# Point mutations in a nanobody designed against an ANTAR domain-containing protein

The target is an ANTAR domain-containing protein from the Pseudonocardiaceae, and the sequence used may represent only part of it. The binder is a nanobody (VHH). All structures and changes in binding described here come from computation, not experiment.

Target sequence: MPNESSVNGYLDEVNAALAALTETLETESGDEELLDAVCAQAVRAIPDADLASVTAIHTGRPRTAASTDDRTEEIDRAQYALGDGPCLEAARSGEIVRLSMPAADQAWPDFAATARKLGVGSYLAAPLHIDETLSGALNLFGFGDHGFRDSDSELLKLYTTVVSSSLRAARRYRDTRRLVVQLEEAMRTRGVIEQAKGILMAVHKVSADDAFRLLVTESQHSNTKLHEVASHFVHSVVSGHENRLGAVESG

Starting nanobody: QVQLVESGGGLVQAGGSLRLSCAASRRISDDYAMAWFRQAPGKEREFVAKIKLSSGGITYGDSVKGRFTISRDNAEYLVYLQMDSLKPEDTAVYYCAAMPIGSTRRYSREAAYWGQGTQVTVSS

Predicted complex (target, then binder):
């Protein structure tokens, strides 16, 4: 068992890593910055880990979404090319995969050869579950053939639980913000359409419904979005230009 | 450019102790781990121990665990390897290395730095 000082040191590093990740979320960082932080803080928090990457699987297609180093991307690509490997196994099974490279030689010889060539002697991966369409794994790579300790696995499990929750929160926040932007645009475009309707009602002495139908007809005729037709009309009227919508017809 | 210089090697009887030192020519970034590797004649280079400069996290190779201790002196830019209960199998050239651990943000190409090595010979 590690001594009390050693355990307190690990807990302090995990707490610091989680705090930094939370701060990254609060600054409204993009997905890339968030996943980069996930990788960097995992290396900081897990004593035996030296490099990290995130594998993202969207609709069954894996890619490296973040990494701390080009070496990890090459190792990751070896797995993707074969459709088999320890990160893919972690994601599919929902279980942590922990390996030294000799053990990996039996299960995933191409992965092991690539990792060894690049100086990696130990591997640890934990699944990440974000939603129905986006899952993956957090991959840790160690220099030296130590195989990672049980304590590394337990720390990683805790870390990935928080990371998965944080990633889901970040996606929900961004989706909500995107919806707010869409609503604001819809409200703005409705405003200009109501202005155009009001002018057409006055010019042609028609109902609001008939004025709206005039705008729709012009939108269809010119293959132009309704709010653009309305905006151009209002601008034309304000500037004194003639336009087809404003023209008075006999009948 | 960082230069690493090992010292403290030599000849020792089995069961004895040695303390290796690695001096850096300037402060090494917290984005590095300081490591010891060894290479016996005709064998591949073997990982011995490392200490991460950011956290103080320590990892030992299985063959030296419990007998070797890695430590550092931040004020002096020194890393030590205390080797106790030495065996003839510990005979090797010992190399100090500064190895970049994962950096922030995409695709750092930070260089590793290696010392020239110091000979440790353990006689029976």
């Amino acid at each position: 068992m590690p001594n009390e000082s050693s355990v307190n040191g690990y807990l302090d590093e995990v707490n610091a890593a989680l705090a930094a990740l939370t701060e990254t979320l609060e600054t409204e960082s993009g997905d890339e910055e968030l996943l980069d932080a996930v990788c960097a803080q995992a290396v900081r928090a897990i004593p035996d880990a030296d490099l990290a990457s995130v594998t993202a699987i969207h609709t069954g297609r894996p890619r490296t979404a973040a990494s701390t180093d080009d070496r990890t991307e090459e190792i990751d690509r070896a797995q993707y090319a074969l459709g088999d490997g320890p990160c893919l196994e972690a994601a599919r099974s929902g279980e942590i995969v922990r390996l030294s490279m000799p053990a990996a030689d039996q299960a995933w010889p191409d992965f092991a050869a690539t990792a060894r060539k690049l100086g990696v002697g130990s591997y640890l991966a934990a699944p990440l579950h974000i939603d129905e369409t986006l899952s993956g794994a957090l991959n840790l790579f160690g220099f030296g053939d130590h195989g990672f300790r049980d304590s590394d696995s337990e720390l990683l499990k805790l870390y990935t639980t928080v990371v998965s929750s944080s990633l889901r929160a970040a996606r929900r926040y961004r989706d909500t913000r995107r919806l707010v932007v869409q609503l604001e645009e819809a409200m703005r475009t409705r405003g200009v359409i109501e202005q155009a309707k009001g002018i057409l009602m006055a010019v042609h002495k028609v109902s609001a419904d008939d004025a709206f139908r005039l705008l729709v007809t012009e939108s269809q005729h010119s293959n132009t979005k309704l709010h653009e037709v309305a905006s151009h009309f209002v601008h034309s009227v304000v500037s004194g230009h003639e336009n087809r919508l404003g023209a008075v017809e006999s009948g | 450019q960082v230069q690493l210089v090992e010292s403290g090697g030599g000849l020792v009887q089995a069961g004895g102790s040695l303390r290796l030192s690695c001096a850096a020519s300037r402060r090494i970034s917290d984005d590095y781990a300081m490591a010891w590797f060894r290479q016996a004649p005709g064998k591949e280079r073997e990982f011995v121990a490392k200490i991460k400069l950011s956290s103080g996290g320590i990892t030992y190779g299985d063959s030296v665990k419990g007998r070797f201790t890695i430590s550092r002196d931040n004020a002096e830019y020194l890393v030590y390897l205390q080797m106790d209960s030495l065996k003839p199998e510990d005979t090797a050239v010992y190399y100090c290395a500064a190895m970049p651990i994962g950096s922030t943000r995409r695709y750092s190409r930070e260089a590793a730095y290696w010392g020239q090595g110091t000979q440790v010979t353990v006689s029976s």

The starting site comprises the target's Ile46–Ala49 loop, the adjoining Asp50, helical residues Glu13 and Val43, and a second loop bearing Phe143, Gly144 and His146. The nanobody meets it through CDR2, CDR3 and framework residue Phe47. Both chains are numbered sequentially, without an antibody numbering scheme. Each mutant is made from, and compared with, the running best, initially the starting nanobody.

## Gly57Ser

The binder's Gly57, in CDR2, grazes the target's Pro47. The predicted effect of Gly57Ser on binding is neutral, and the mutation is not kept. Serine only brushes the target's Tyr10 and Pro47. The pose shifts, gaining a salt bridge from binder Asp31 to target Arg44 but losing a backbone hydrogen bond from binder Gly102 to target Asp50, among other exchanges that may cancel out.

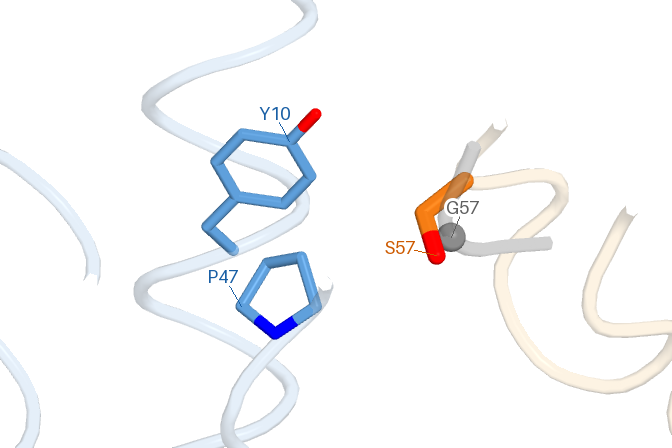
Gly57Ser beside target Tyr10 and Pro47, with the old residue in gray, the new side chain in orange and target residues in blue. These views use one predicted model apiece and draw its polar contacts as dashes; only those that persist from model to model count as bonds in the text.

## Arg105Asp

Consider Arg105Asp, at a CDR3 position with no steady target contact. It is predicted to worsen binding greatly and is discarded. The mutant cannot be placed reliably on the target. Lost contacts do not explain this, but reversing a positive charge may be costly against such an acidic surface.

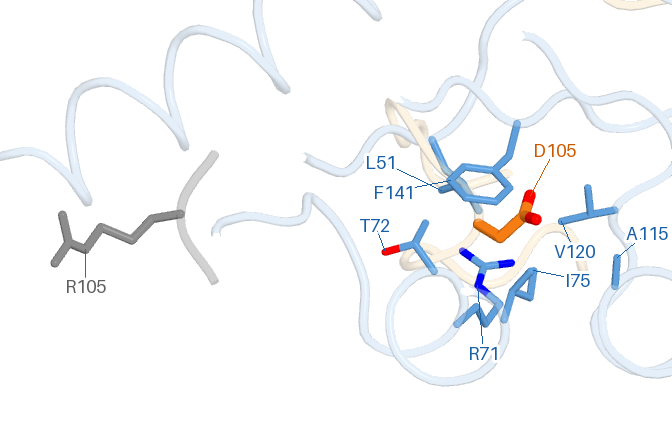
Arg105Asp overlaid on the earlier pose, with target residues including Arg71, Thr72 and Ile75.

## Ser55Arg and Ile101Arg

The binder's Ser55 (CDR2) rests against target Glu13, and its Ile101 (CDR3) against target Asp50. After Ser55Arg and Ile101Arg, the binder shows a large loss in predicted affinity, and both are dropped. No dependable pose emerges. Although each old residue faces an acid, arginine may be too bulky at one or both positions.

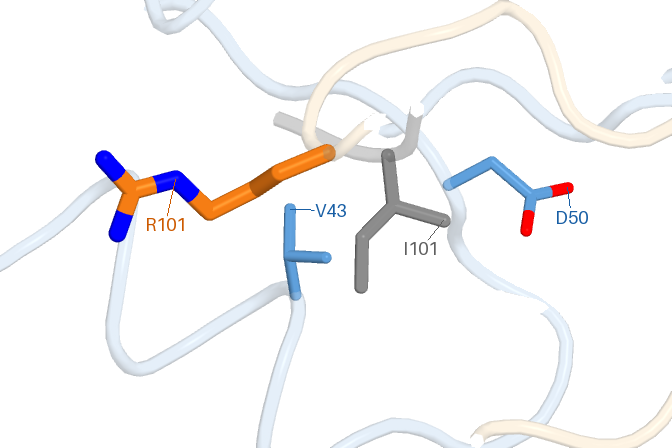
Ile101Arg overlaid on the earlier pose, near target Val43 and Asp50.

## Ser55Arg and Ile101Leu

This mutant pairs Ser55Arg, opposite target Glu13, with Ile101Leu, opposite target Asp50. The computed effect on binding is strongly detrimental, and the running best stands. The placement is again uncertain. Ser55Arg is common to both double mutants, which suggests crowding near Glu13, though it is not tested alone.

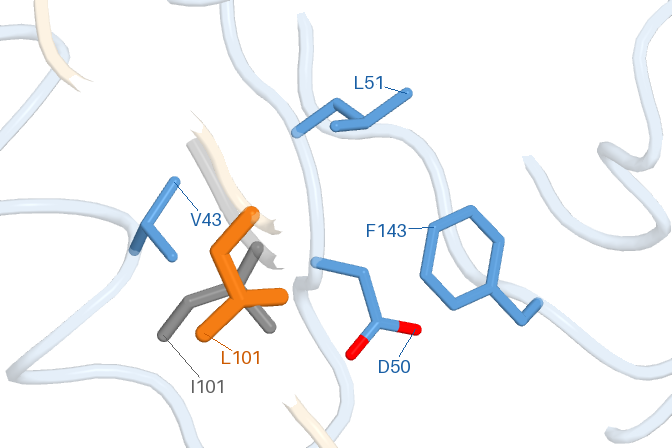
Ile101Leu with target Val43, Asp50, Leu51 and Phe143.

## Ser103Thr

Consider Ser103Thr in CDR3, where the serine makes only glancing contact with target Thr68. It is predicted to improve binding, and the mutant becomes the running best. Threonine hydrogen-bonds to the Thr68 backbone, and the pose shifts. Binder Asp31 gains a salt bridge to target Arg44, and binder Arg105 pairs its backbone with that of target Ser67. Binder Lys50 exchanges the backbone of target Asp48 for that of Ala49, while the Gly102 bond to target Asp50 is lost. The branched side chain may steady CDR3 in this arrangement.

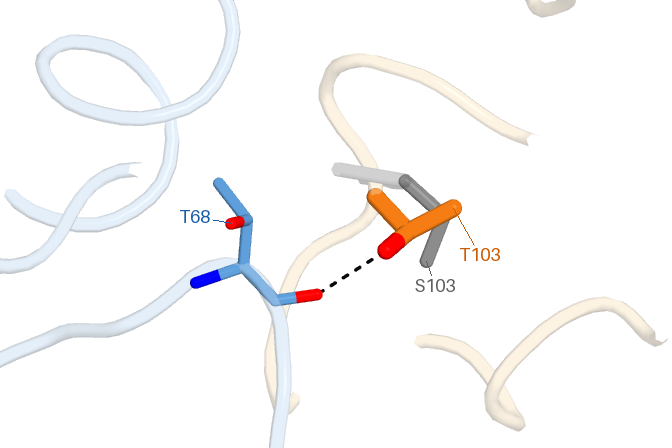
Ser103Thr beside target Thr68.

## Ile101Leu

The binder's Ile101 now lies against target Val43. After Ile101Leu, predicted affinity is on a par with the running best, so isoleucine stays. Leucine leans on target Arg44 instead, apparently trading one packing contact for a comparable one. Its tolerance here adds to the suspicion on Ser55Arg, although the pose has since changed.

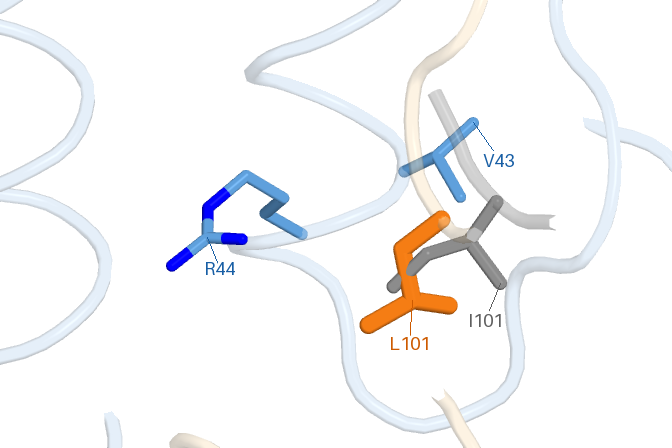
Ile101Leu with target Val43 and Arg44.

## Thr59Leu

The binder's Thr59, in CDR2, hydrogen-bonds to target Asp48 and the Pro47 backbone, and sits against Asp48 and His146. The modelled effect of Thr59Leu on binding is severely detrimental, and it is rejected. No well-defined complex results. Leucine has no hydroxyl and would put a larger nonpolar group beside a carboxylate, so this position probably needs a small hydrogen-bond donor.

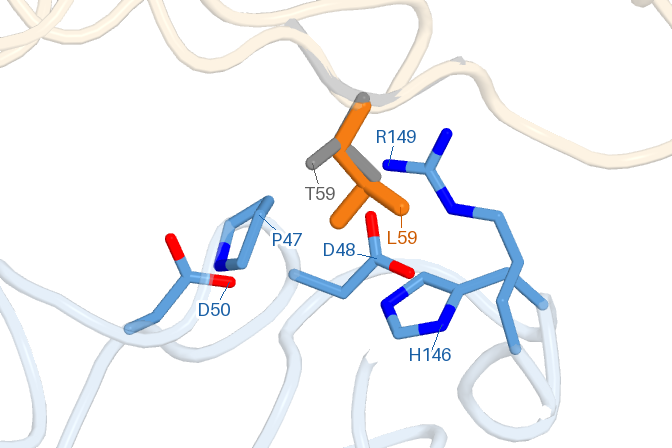
Thr59Leu overlaid on the earlier pose, with target residues including Pro47, Asp48 and His146.

## Ser54Asn and Ile101Val

Consider Ser54Asn together with Ile101Val. The CDR2 serine skims target Glu13 and Arg44, while the isoleucine contacts target Val43. The pair is predicted to improve binding, and both mutations are carried forward. Asn54 hydrogen-bonds to Glu13 and the Arg44 backbone, and Val101 nestles against both Val43 and Arg44. The amide's longer reach and valine's compact shape could each help, but their contributions are not separated.

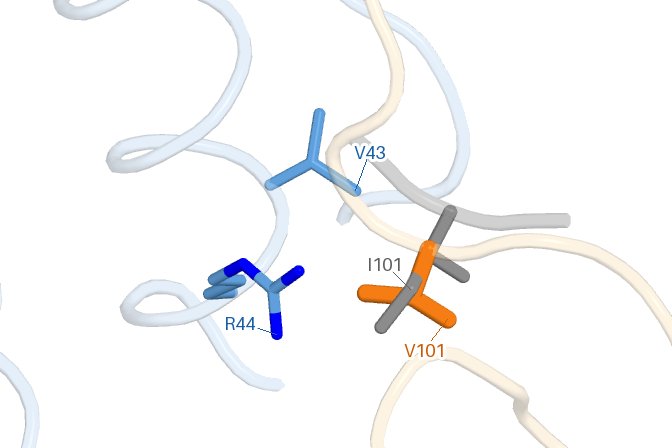
Ile101Val with target Val43 and Arg44.

## Lys50His

The binder's Lys50, in CDR2, forms a salt bridge with target Asp50 and hydrogen-bonds to the backbone of Pro47 and Ala49. After Lys50His, predicted affinity falls far below the running best, and lysine is retained. The mutant has no trustworthy pose. Histidine is shorter and mostly uncharged, so it probably cannot serve both the carboxylate and the loop's carbonyls.

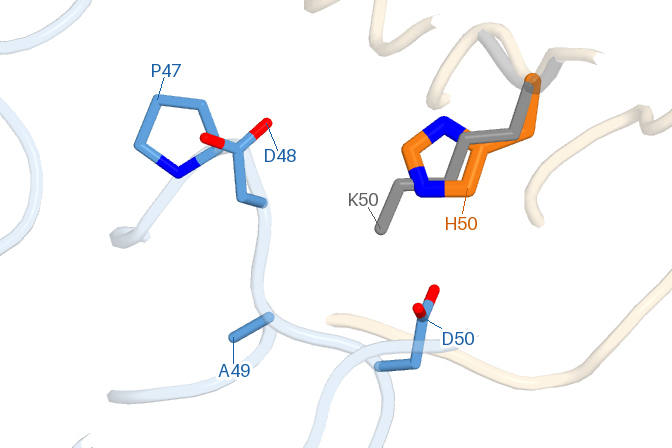
Lys50His overlaid on the earlier pose, with target Pro47, Asp48, Ala49 and Asp50.

## Ile58Trp and Gly102Asn

In CDR2, the backbone of Ile58 hydrogen-bonds to target Arg149. In CDR3, Gly102 lightly touches target Ala40, Val43 and Arg44. The predicted effect of Ile58Trp with Gly102Asn is strongly detrimental, and neither is kept. The complex is poorly defined. Tryptophan may be too large, or position 102 may need glycine's flexibility and lack of a side chain.

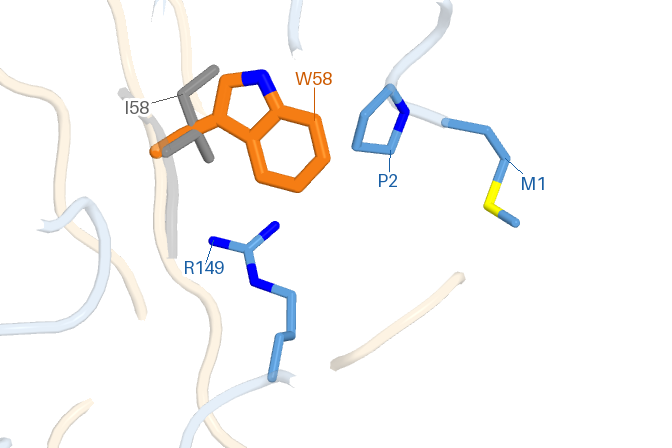
Ile58Trp overlaid on the earlier pose, with target Met1, Pro2 and Arg149.

## Gly57Ser with Asn54, Val101 and Thr103

Consider Gly57Ser in the current background, where the glycine has only marginal contact with target Tyr10. Here it is predicted to improve binding, and it joins the running best. Serine settles against target Pro47, while binder Lys50 loses its hydrogen bond to that residue's backbone. The same mutation was neutral in the starting design, so the intervening changes may have brought position 57 to where a small side chain can pack.

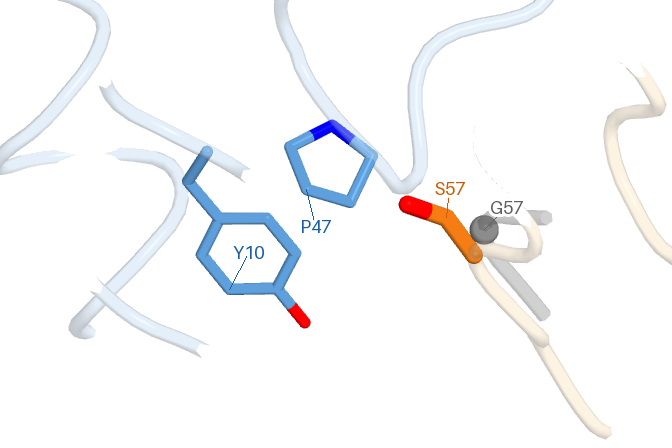
Gly57Ser with target Tyr10 and Pro47.

## Lys50Glu and Tyr107Glu

The binder's Lys50 engages target Asp50 and the Ala49 backbone, while Tyr107, in CDR3, lies against target Glu33 and hydrogen-bonds to it. After Lys50Glu and Tyr107Glu, the binder shows a steep loss in computed affinity, and the mutant is set aside. Its position on the target is unresolved. Each glutamate would face an acid, making repulsion likely, and the histidine result suggests that losing Lys50 could suffice.

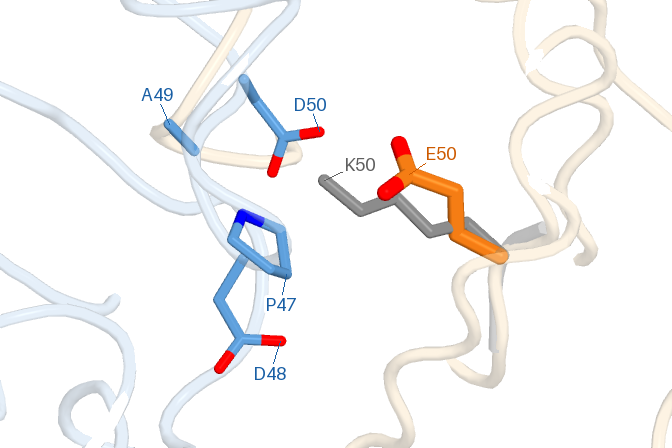
Lys50Glu overlaid on the earlier pose, with target Pro47, Asp48, Ala49 and Asp50.

## Tyr107Leu

Tyr107Leu replaces the binder's ring and hydroxyl that contact target Glu33. Its predicted effect on binding is neutral, and tyrosine remains. Leucine makes no lasting target contact, and binder Arg106 shifts its packing from target Glu32 to Asp36. The tyrosine's interaction therefore seems dispensable, perhaps because water competes for it.

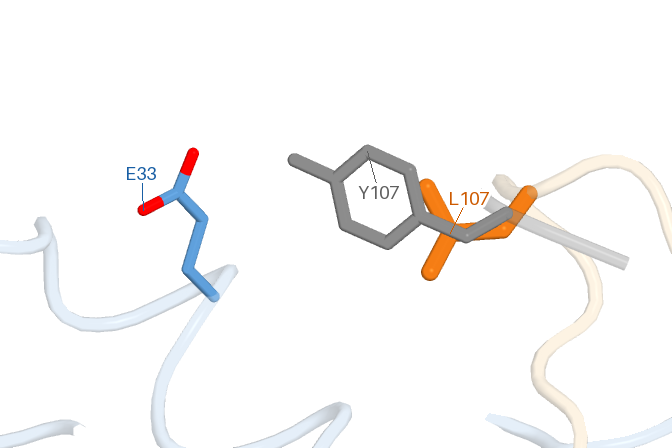
Tyr107Leu near target Glu33.

## Met99Leu and Thr103Val

Consider Met99Leu with Thr103Val, both in CDR3. The methionine contacts target Phe143, and the threonine by now only grazes target Ala40 and Thr68. The pair is predicted to leave binding about the same and is not adopted. Both replacements preserve these contacts, suggesting that either aliphatic side chain can cover the Phe143 ring.

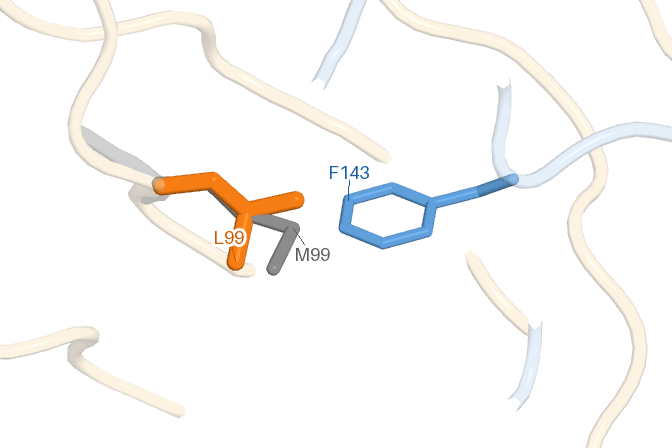
Met99Leu beside target Phe143.

## Thr103Val

This mutant changes only the binder's Thr103, in loose contact with target Ala40 and Thr68. After Thr103Val, predicted affinity roughly matches the running best, which is unchanged. Valine keeps the same light contacts without a hydroxyl, so branched shape may now matter more than hydrogen bonding. The result also implies that Met99Leu is close to neutral.

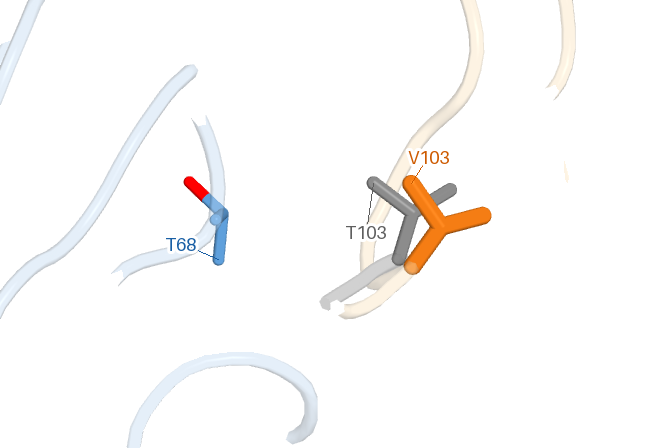
Thr103Val beside target Thr68.

## Lys52Thr and Thr103Asp

The binder's Lys52, in CDR2, hydrogen-bonds to the backbone of target Val43, Ile46, Pro47 and Ala49, while Thr103 skims target Ala40 and Thr68. The predicted effect of Lys52Thr with Thr103Asp is severely detrimental, and both are discarded. No credible pose is obtained. Threonine is probably too short to reach the carbonyls that surround the lysine's amino group, and aspartate adds negative charge near an acidic surface. Either could account for the loss.

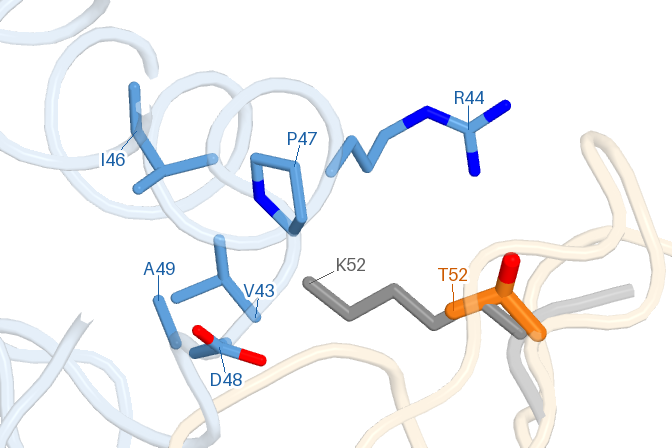
Lys52Thr overlaid on the earlier pose, with target residues including Val43, Ile46, Pro47 and Ala49.

## The final design

The best design overall carries Ser54Asn, Gly57Ser, Ile101Val and Ser103Thr. It is predicted to bind far better than the starting nanobody, and its interface is modelled with confidence.

Final nanobody: QVQLVESGGGLVQAGGSLRLSCAASRRISDDYAMAWFRQAPGKEREFVAKIKLNSGSITYGDSVKGRFTISRDNAEYLVYLQMDSLKPEDTAVYYCAAMPVGTTRRYSREAAYWGQGTQVTVSS

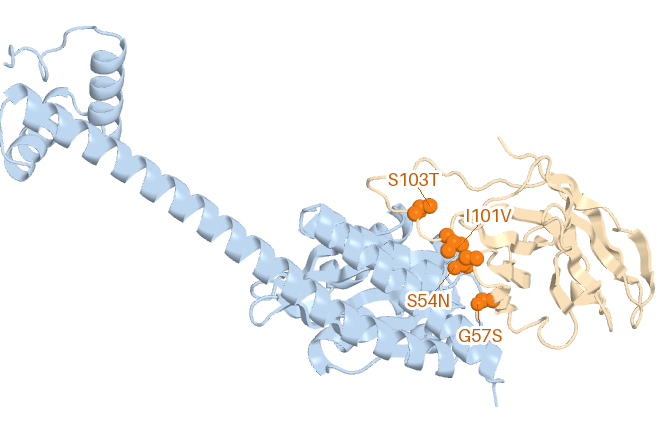
The final complex, with the target in pale blue, the binder in pale orange and side chains that differ from the start as orange spheres.

## What the target wants from a binder

The predictions favor a CDR2 anchored on the target's Val43–Asp50 segment. Binder Lys50 supplies a long cation for Asp50, and Thr59 a small hydroxyl for Asp48. Lys52 bonds to the segment's backbone and appears important, though it is changed only alongside another residue. Around this core, the best design uses small or polar side chains: Asn54 and Ser55 at target Glu13, and Ser57 at target Pro47.

In CDR3, the predictions favor methionine or leucine at 99 against target Phe143, a modest aliphatic residue at 101 beside target Val43 and Arg44, and threonine or valine at 103. Position 107 accepts leucine as well as tyrosine. Positive charge suits the target's acidic flank: in the final model, binder Arg105 forms salt bridges with Asp70 and Glu73, and Arg106 with Glu32 and Asp36. Binder Asp31 in turn pairs with target Arg44.

The predictions disfavor replacing Lys50, putting leucine at 59 and reversing the charge at 105. On the weaker evidence of double mutants, they also argue against shortening Lys52, adding acids at 103 or 107, and adding bulk at 55, 58 or 102.